The target is a bacterial transposon-transfer assisting protein: MNTFTNDEINLMCIYTTGTKDGLTDALTAMREYLEPEETELRDLTDSVLEKLEALSDEDFAKLELFPDFDE

The starting antibody Fv, with its heavy chain (HC) and light chain (LC) each numbered sequentially, is: VH: QVQLVQSGAEVKKPGASVKVSCKASGYTFTRRYIHWVRQAPGQGLEWMGYIYPGDGDTKYAQNFQDRVTMTRDTSISTAYMELSRLRSDDTAVYYCAREVRYLPMSKIDYWGQGTTVTVSS VL: DIVMSQSPSSLSASVGDRVTITCKSSQSINYGGRRIANLAWYQQKPGKSPKLLIYWVTFRKSGVPDRFSGSGSGTDFTLTISSLQPEDFATYYCQQMYSGYTFGQGTKLEIK

Computed backbone of the complex, before any changes:
Amino acid sequence: MNTFTNDEINLMCIYTTGTKDGLTDALTAMREYLEPEETELRDLTDSVLEKLEALSDEDFAKLELFPDFDE
Amino acid sequence: QVQLVQSGAEVKKPGASVKVSCKASGYTFTRRYIHWVRQAPGQGLEWMGYIYPGDGDTKYAQNFQDRVTMTRDTSISTAYMELSRLRSDDTAVYYCAREVRYLPMSKIDYWGQGTTVTVSS
Amino acid sequence: DIVMSQSPSSLSASVGDRVTITCKSSQSINYGGRRIANLAWYQQKPGKSPKLLIYWVTFRKSGVPDRFSGSGSGTDFTLTISSLQPEDFATYYCQQMYSGYTFGQGTKLEIK
């Protein structure tokens, strides 16, 4: 139903810590640093946030995001 | 809208010091890092260090550590880079550039126009 | 301590050509095995300051034409210009910001 584009997956891989709520919080915080002219990154972030809101925690857990920081 | 405007060209003798300014506009100066990068004639980009204008914290590249000082004046949104004990191989264009940090990532998105420093005897 | 090596050092190509420039790091710069890294590409025209093209490997800065794209992970990164235009004559630099702030030595692109 809600499929993520490759750019959306890449953005989620950058910010995920393993949970939907953690990712949502990280993206929301990052969004606050965007300059007005960064419309493409803002729209991408808003698209991810909207799709995450519609996604259950169960379906989120099925995504292959790699939050491993090599430790 | 974001703009970094640097001071004009300098001609110096070996052993002197140079101080280059970088005036920022179009954003909150104290919330973004300022990097200094130089480029010798016909050569690539060499990172020198950064300053965080909010608290004045600095980090310098190892090969400049003993000769470079980066400062700022927040009342006029201006960053400074001073290089001492100049040598002829310090002849270069010196750039300031803004870094925005989006933890854990960052980007350097705007550059000043560059300041040519010529060191000759 | 991370060395960034670009290849080729220079190249000539014709308008309309597909151009590929590579950048190799001396060690992996991925975050935790992710395929995303804090890696940027810059364009510099003679007498001008560098201009950001691509950040975080694949993300185009606002206003950069879509013929510019980035890819790669780990140690191997690529900037591609899909259809070379006359205004793309420039030197291109990669930069990592994972550990320190090191630039590649540059790739000079000449248009025939």

All structures and binding effects described here are computed predictions, so experiments could tell a different story.

The first candidate makes the mutation LC I36N in CDR-L1, where the isoleucine rests against target Asn10 and Ile14. Computed binding holds about level, and the starting design remains the parent, the best design so far and the base for the next mutation. The asparagine gives up target Asn10 but still meets Ile14, suggesting that a small polar side chain can serve here.

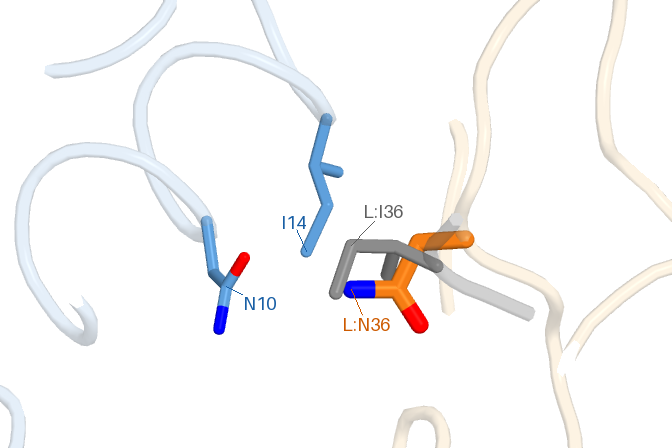
LC I36N is shown with the old side chain in gray, the new one in orange, and target Asn10 and Ile14 in blue. The close-ups each come from a single predicted structure, whose polar contacts are dashed; some don't hold up in repeat predictions, and the text doesn't count them.

Next, HC P104W replaces a CDR-H3 proline that lies against target Ile14 and Tyr15. Computed binding goes up, making this candidate the parent. The tryptophan keeps the contact with target Tyr15 and adds a hydrogen bond to the Ile14 backbone, while HC Tyr102 and HC Leu103 gain contacts of their own. Proline cannot donate a hydrogen bond, so the benefit plausibly comes from supplying a donor along with a broad ring.

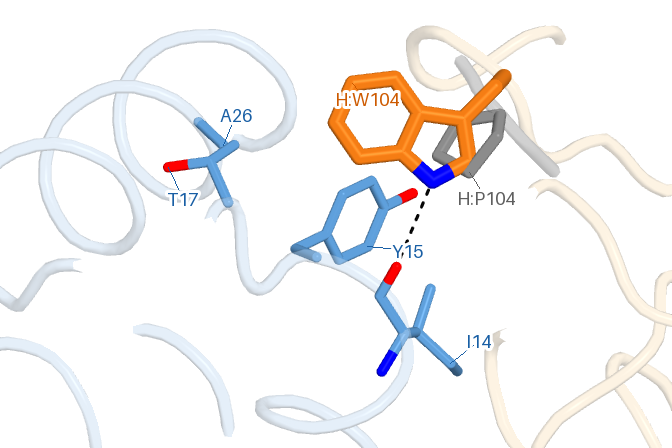
HC P104W is shown beside target Ile14, Tyr15, Thr17 and Ala26.

In CDR-L2, LC T58V changes a threonine that hydrogen-bonds to target Asn10. Computed binding goes down, and the parent is kept. Valine has nearly the same shape and still touches target Asn10, but it has no hydroxyl. The missing hydrogen bond may explain the drop in this parent, although LC Tyr55 and LC Trp56 also lose their packing against target Leu41.

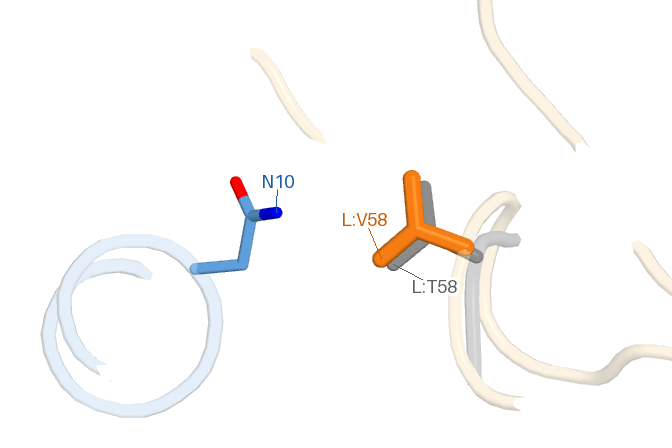
LC T58V is shown next to target Asn10.

LC I36L swaps the CDR-L1 isoleucine, which now contacts only target Ile14, for its isomer. This sends computed binding sharply down, so isoleucine stays. The leucine touches both target Asn10 and Ile14, and elsewhere HC Arg98 loses a salt bridge to target Glu37. The local contacts do not explain so large a loss, particularly as asparagine is tolerated here in the starting design.

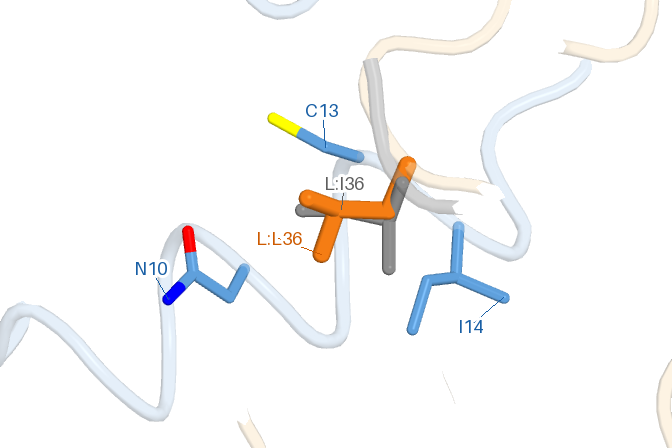
LC I36L appears with target Asn10, Cys13 and Ile14.

The next candidate pairs HC Y27T in CDR-H1 with LC G33M in CDR-L1. The tyrosine only grazes target Glu35, and the glycine has no lasting contact with the target. Computed binding goes far down, and neither mutation is kept. The threonine hydrogen-bonds to target Glu35, the methionine brushes target Phe66 and Pro67, and HC Arg98 again loses target Glu37. Either mutation might disturb the shape of its loop, but their effects cannot be separated.

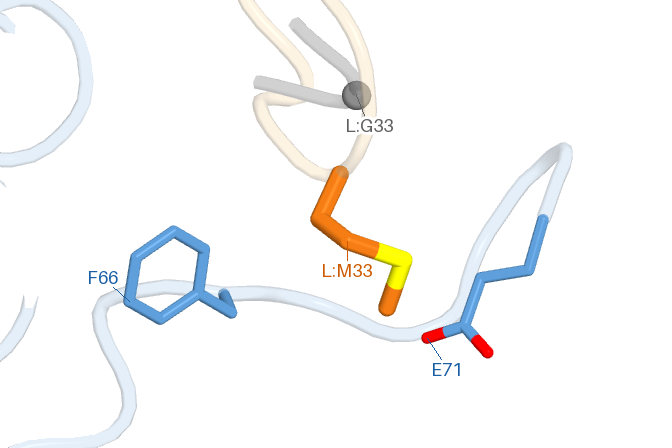
LC G33M is drawn with target Phe66 and Glu71.

HC W104P and LC R35K are tried together. The tryptophan bonds to the backbone of target Ile14 and leans on Tyr15, while the CDR-L1 arginine lies against target Pro67. The pair brings computed binding down, leaving the parent in place. Proline touches target Ile14 and Tyr15 without the hydrogen bond, and lysine moves to target Phe69. Undoing the earlier gain at HC position 104 probably contributes, though the lysine's share is unknown.

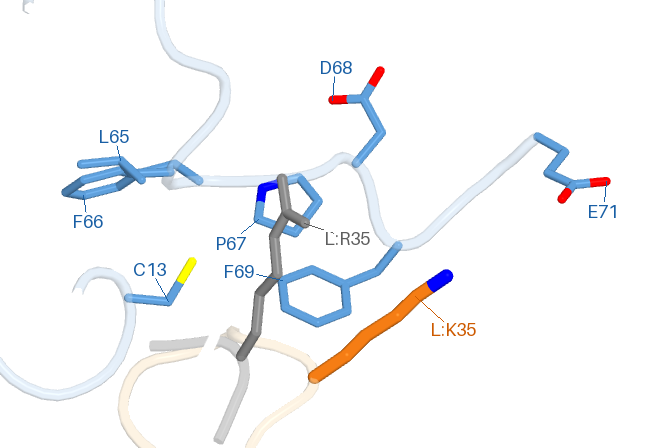
LC R35K is shown with nearby target residues, including Phe66, Pro67 and Phe69.

LC S62Q lengthens a CDR-L2 serine that only just reaches target Glu40. Computed binding goes up, and the mutation joins HC P104W in the parent. Glutamine hydrogen-bonds to the backbone of target Glu37, Thr39 and Glu40 and to the Thr39 side chain, and it also rests against Glu40. Its extra reach appears to place an amide, which both donates and accepts hydrogen bonds, at the start of a target helix where backbone groups are available.

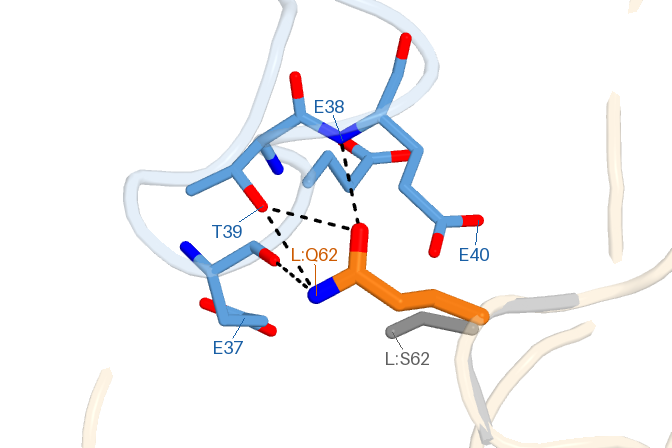
LC S62Q is shown alongside target Glu37, Glu38, Thr39 and Glu40.

At the same position, LC Q62Y puts an aromatic ring in place of the amide that bonds to target Glu37, Thr39 and Glu40. Computed binding goes down steeply, so glutamine is retained. Tyrosine merely skims target Glu37 and Thr39, and LC Tyr55 and LC Trp56 lose their hold on target Leu41. The rigid ring seems unable to reproduce the hydrogen bonds, and its bulk may displace the neighboring surface.

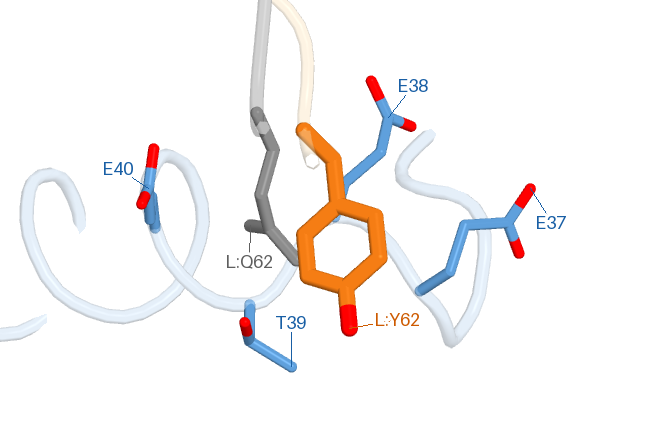
LC Q62Y is drawn with the target stretch from Glu37 to Glu40.

HC L103F enlarges a CDR-H3 leucine nestled among target Tyr15, Ala26, Ala29 and Met30. With this mutation computed binding goes down by a wide margin, and the candidate is dropped. Phenylalanine trades target Ala26 for Tyr33, while HC Trp104 loses its hydrogen bond and HC Tyr102 and HC Met105 each lose a packing contact. The hollow probably fits leucine closely, so that a ring shifts the surrounding loop.

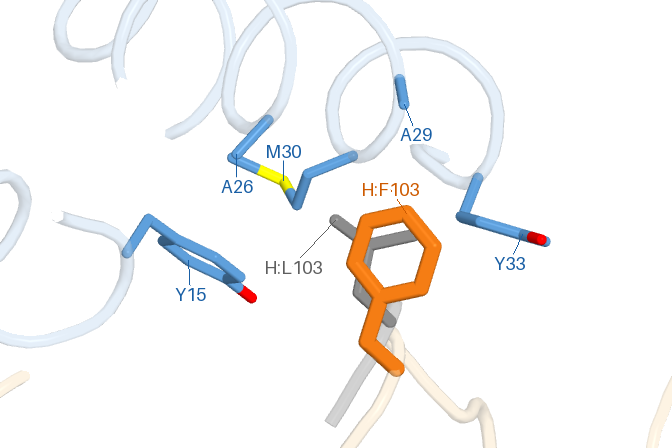
HC L103F is shown among target Tyr15, Ala26, Ala29, Met30 and Tyr33.

With HC W104T, a small polar residue replaces the tryptophan that contacts target Tyr15 and bonds to the Ile14 backbone. Computed binding moves down, and the parent stands. Threonine makes only faint contact with target Tyr15 and forms no such bond, and both flanking HC residues lose some packing. A hydrogen-bond donor alone is apparently not enough without the size to reach its partner.

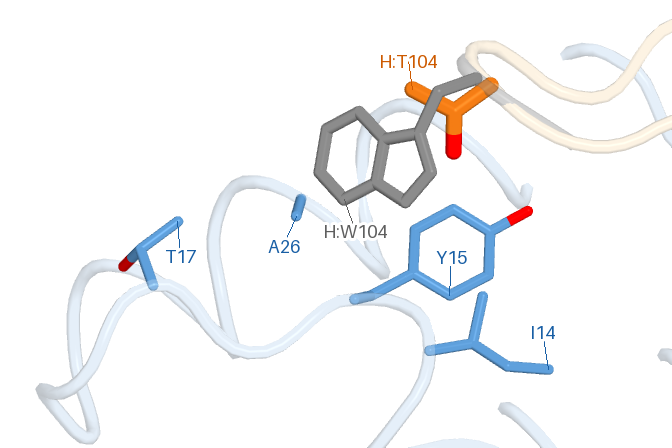
HC W104T appears beside target Ile14, Tyr15, Thr17 and Ala26.

LC Y55P alters a framework tyrosine that sits just before CDR-L2 and presses on target Leu41. Computed binding goes a long way down, and the mutation is discarded. No reliable arrangement of the complex emerges, so there are no new contacts to interpret. Proline removes the aromatic ring and constrains the backbone, which could distort the strand leading into the loop.

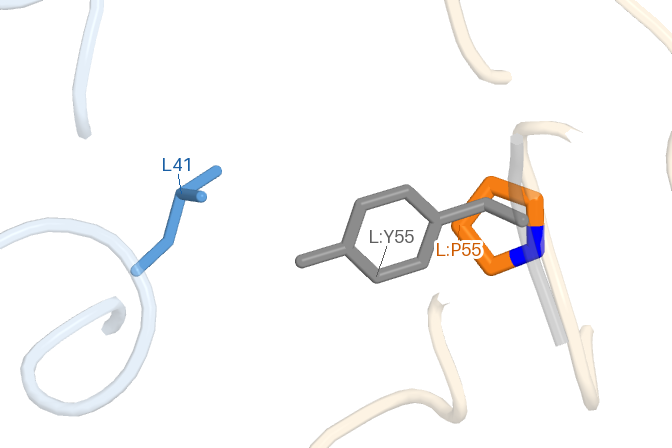
LC Y55P is shown with target Leu41.

Two CDR-H3 mutations come together in HC R98H and HC Y102F. The arginine forms a salt bridge with target Glu35. The tyrosine contacts target Met30, Tyr33 and Leu34 and hydrogen-bonds to Glu38 and, through its own backbone, to Tyr15. Computed binding goes down, and both original residues stay. Histidine scarcely reaches target Glu35, while phenylalanine keeps every partner except target Glu38. Each mutation removes a polar link to a glutamate, so either or both could be responsible.

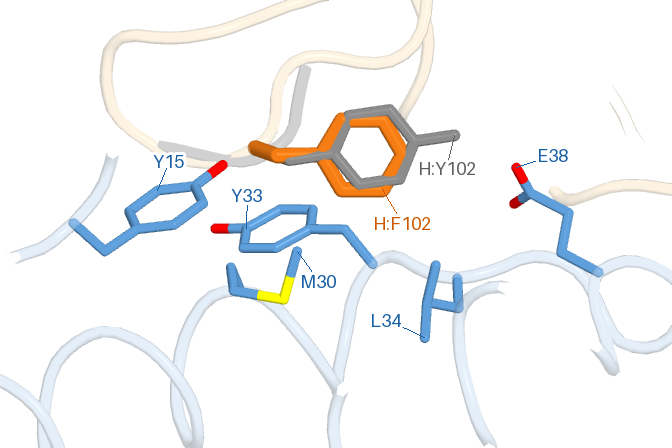
HC Y102F is drawn amid target Tyr15, Met30, Tyr33, Leu34 and Glu38.

LC Y55Q puts a flexible amide where the framework tyrosine meets target Leu41. It takes computed binding sharply down, and the parent is unchanged. Glutamine hardly touches the leucine, and HC Arg98 loses its packing against target Glu35. Since glutamine lacks proline's backbone constraint, the two results together suggest that the tyrosine ring itself matters.

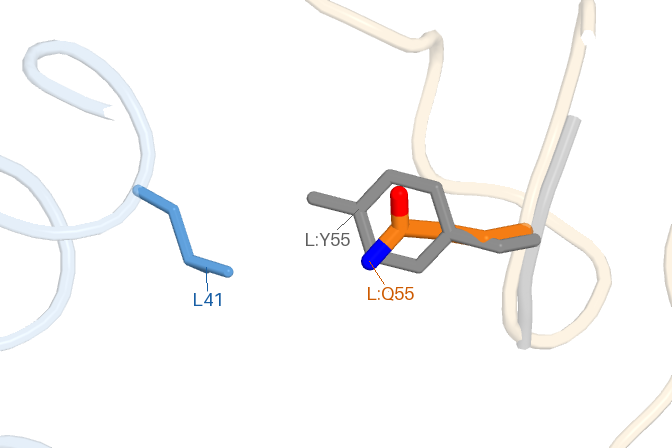
LC Y55Q appears next to target Leu41.

Another candidate combines HC R98N with LC Q62L. In the parent, the arginine pairs with target Glu35, and the glutamine bonds to target Glu37, Thr39 and Glu40. Computed binding goes down, so the pair is set aside. Asparagine has no stable contact with the target, and leucine keeps only the packing against target Glu40. Losing a salt bridge and a set of hydrogen bonds is a likely cause, but the cost cannot be divided between them.

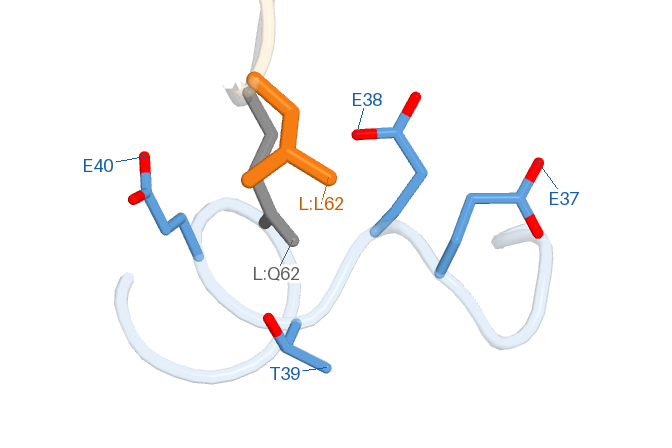
LC Q62L is shown near target Glu37, Glu38, Thr39 and Glu40.

HC Y110L in CDR-H3 accompanies LC F59Y in CDR-L2. The HC tyrosine lightly touches target Glu37, while the LC phenylalanine sits against target Asn10, Leu11, Ile14 and Leu44. Together they move computed binding down, and neither is carried forward. The leucine loses touch with the target, whereas the new tyrosine hydrogen-bonds to the backbone of target Asp7 and Leu11. HC Arg98 regains target Glu37, but HC Asp109 comes close to the like charges of target Glu37 and Glu38. Repulsion or the cost of burying a hydroxyl might outweigh the added bonds, though the contacts do not settle it.

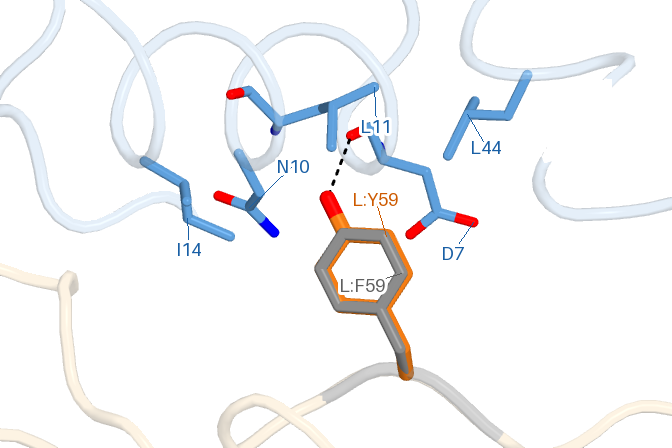
LC F59Y is drawn with target Asp7, Asn10, Leu11, Ile14 and Leu44.

HC R32Q is combined with LC T58V. The CDR-H1 arginine forms a salt bridge with target Glu35 and bonds to the Tyr33 backbone, and the threonine in this parent only brushes target Asn10. Computed binding goes up, and both mutations enter the parent. Glutamine hydrogen-bonds to target Glu35, and valine settles against target Asn10. HC Arg98 adds a salt bridge to target Glu37, although HC Asp109 again approaches the glutamates. Unlike in the earlier LC T58V candidate, the threonine has no hydrogen bond to lose, which may make valine acceptable. Still, neither mutation can be credited alone.

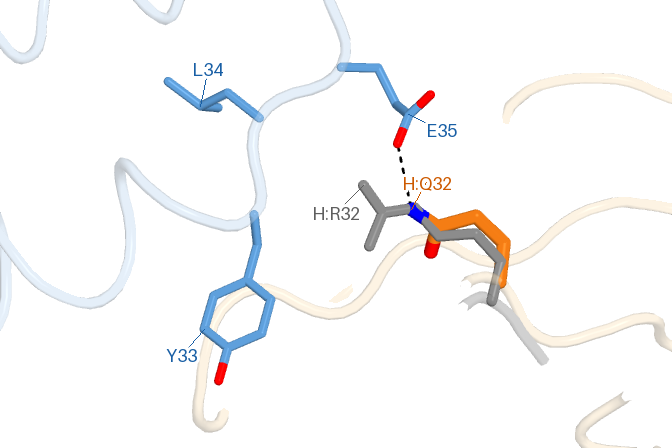
HC R32Q is shown beside target Tyr33, Leu34 and Glu35.

HC K107I replaces a CDR-H3 lysine that forms a salt bridge with target Glu38. Computed binding goes down heavily, so lysine remains. Isoleucine makes no consistent contact with the target, and packing is lost between HC Arg98 and target Glu35 and between LC Tyr55 and target Leu41. A positive charge here probably helps anchor the loop against this acidic stretch.

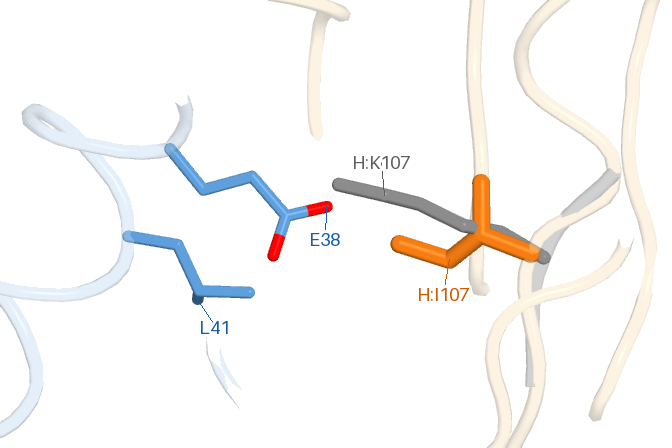
HC K107I appears with target Glu38 and Leu41.

The best design overall carries HC R32Q, HC P104W, LC T58V and LC S62Q, and its computed binding is far above that of the start: VH: QVQLVQSGAEVKKPGASVKVSCKASGYTFTRQYIHWVRQAPGQGLEWMGYIYPGDGDTKYAQNFQDRVTMTRDTSISTAYMELSRLRSDDTAVYYCAREVRYLWMSKIDYWGQGTTVTVSS VL: DIVMSQSPSSLSASVGDRVTITCKSSQSINYGGRRIANLAWYQQKPGKSPKLLIYWVVFRKQGVPDRFSGSGSGTDFTLTISSLQPEDFATYYCQQMYSGYTFGQGTKLEIK

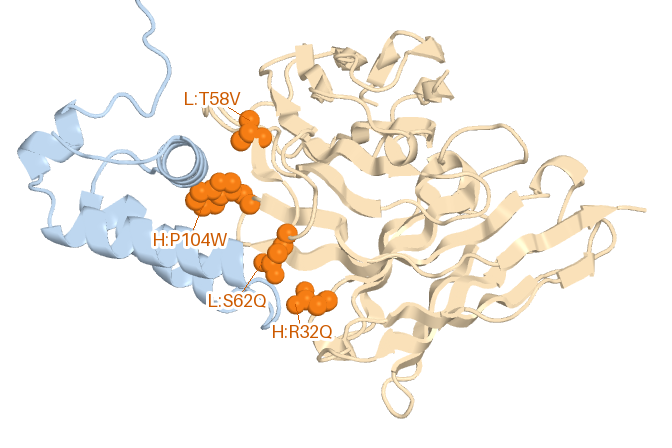
The final complex is shown with the target in pale blue, the binder in pale orange, and the side chains that differ from the start as orange spheres.

Against this target, the predictions favor a binder that covers the hydrophobic helix surfaces and offers polar partners to the acidic stretch from target Glu35 to Glu40. CDR-H3 carries much of the packing. HC Tyr102 lies against target Tyr33 and Leu34 while bonding to Glu38, and HC Leu103 fits between target Tyr15 and the helix bearing Ala26 and Met30. HC position 104 does best with tryptophan, a large ring that can bond to the target Ile14 backbone. On the light chain, the favored residues are aromatic: LC Tyr55 and Trp56 over target Leu41, and LC Phe59 against target Leu11, Ile14 and Leu44.

Along the acidic stretch, the predictions favor a positive charge at HC position 107 for target Glu38 and a glutamine at LC position 62 to bond with the backbone around target Thr39. HC Arg98, facing target Glu35 and Glu37, also looks worth keeping, though it is only ever changed alongside another residue. HC Gln32 and LC Val58 are supported as a pair.

The changes to avoid, on these predictions, are aromatic rings at HC position 103 or LC position 62, small residues at HC position 104, leucine at LC position 36, and loss of the LC Tyr55 ring or the HC Lys107 charge.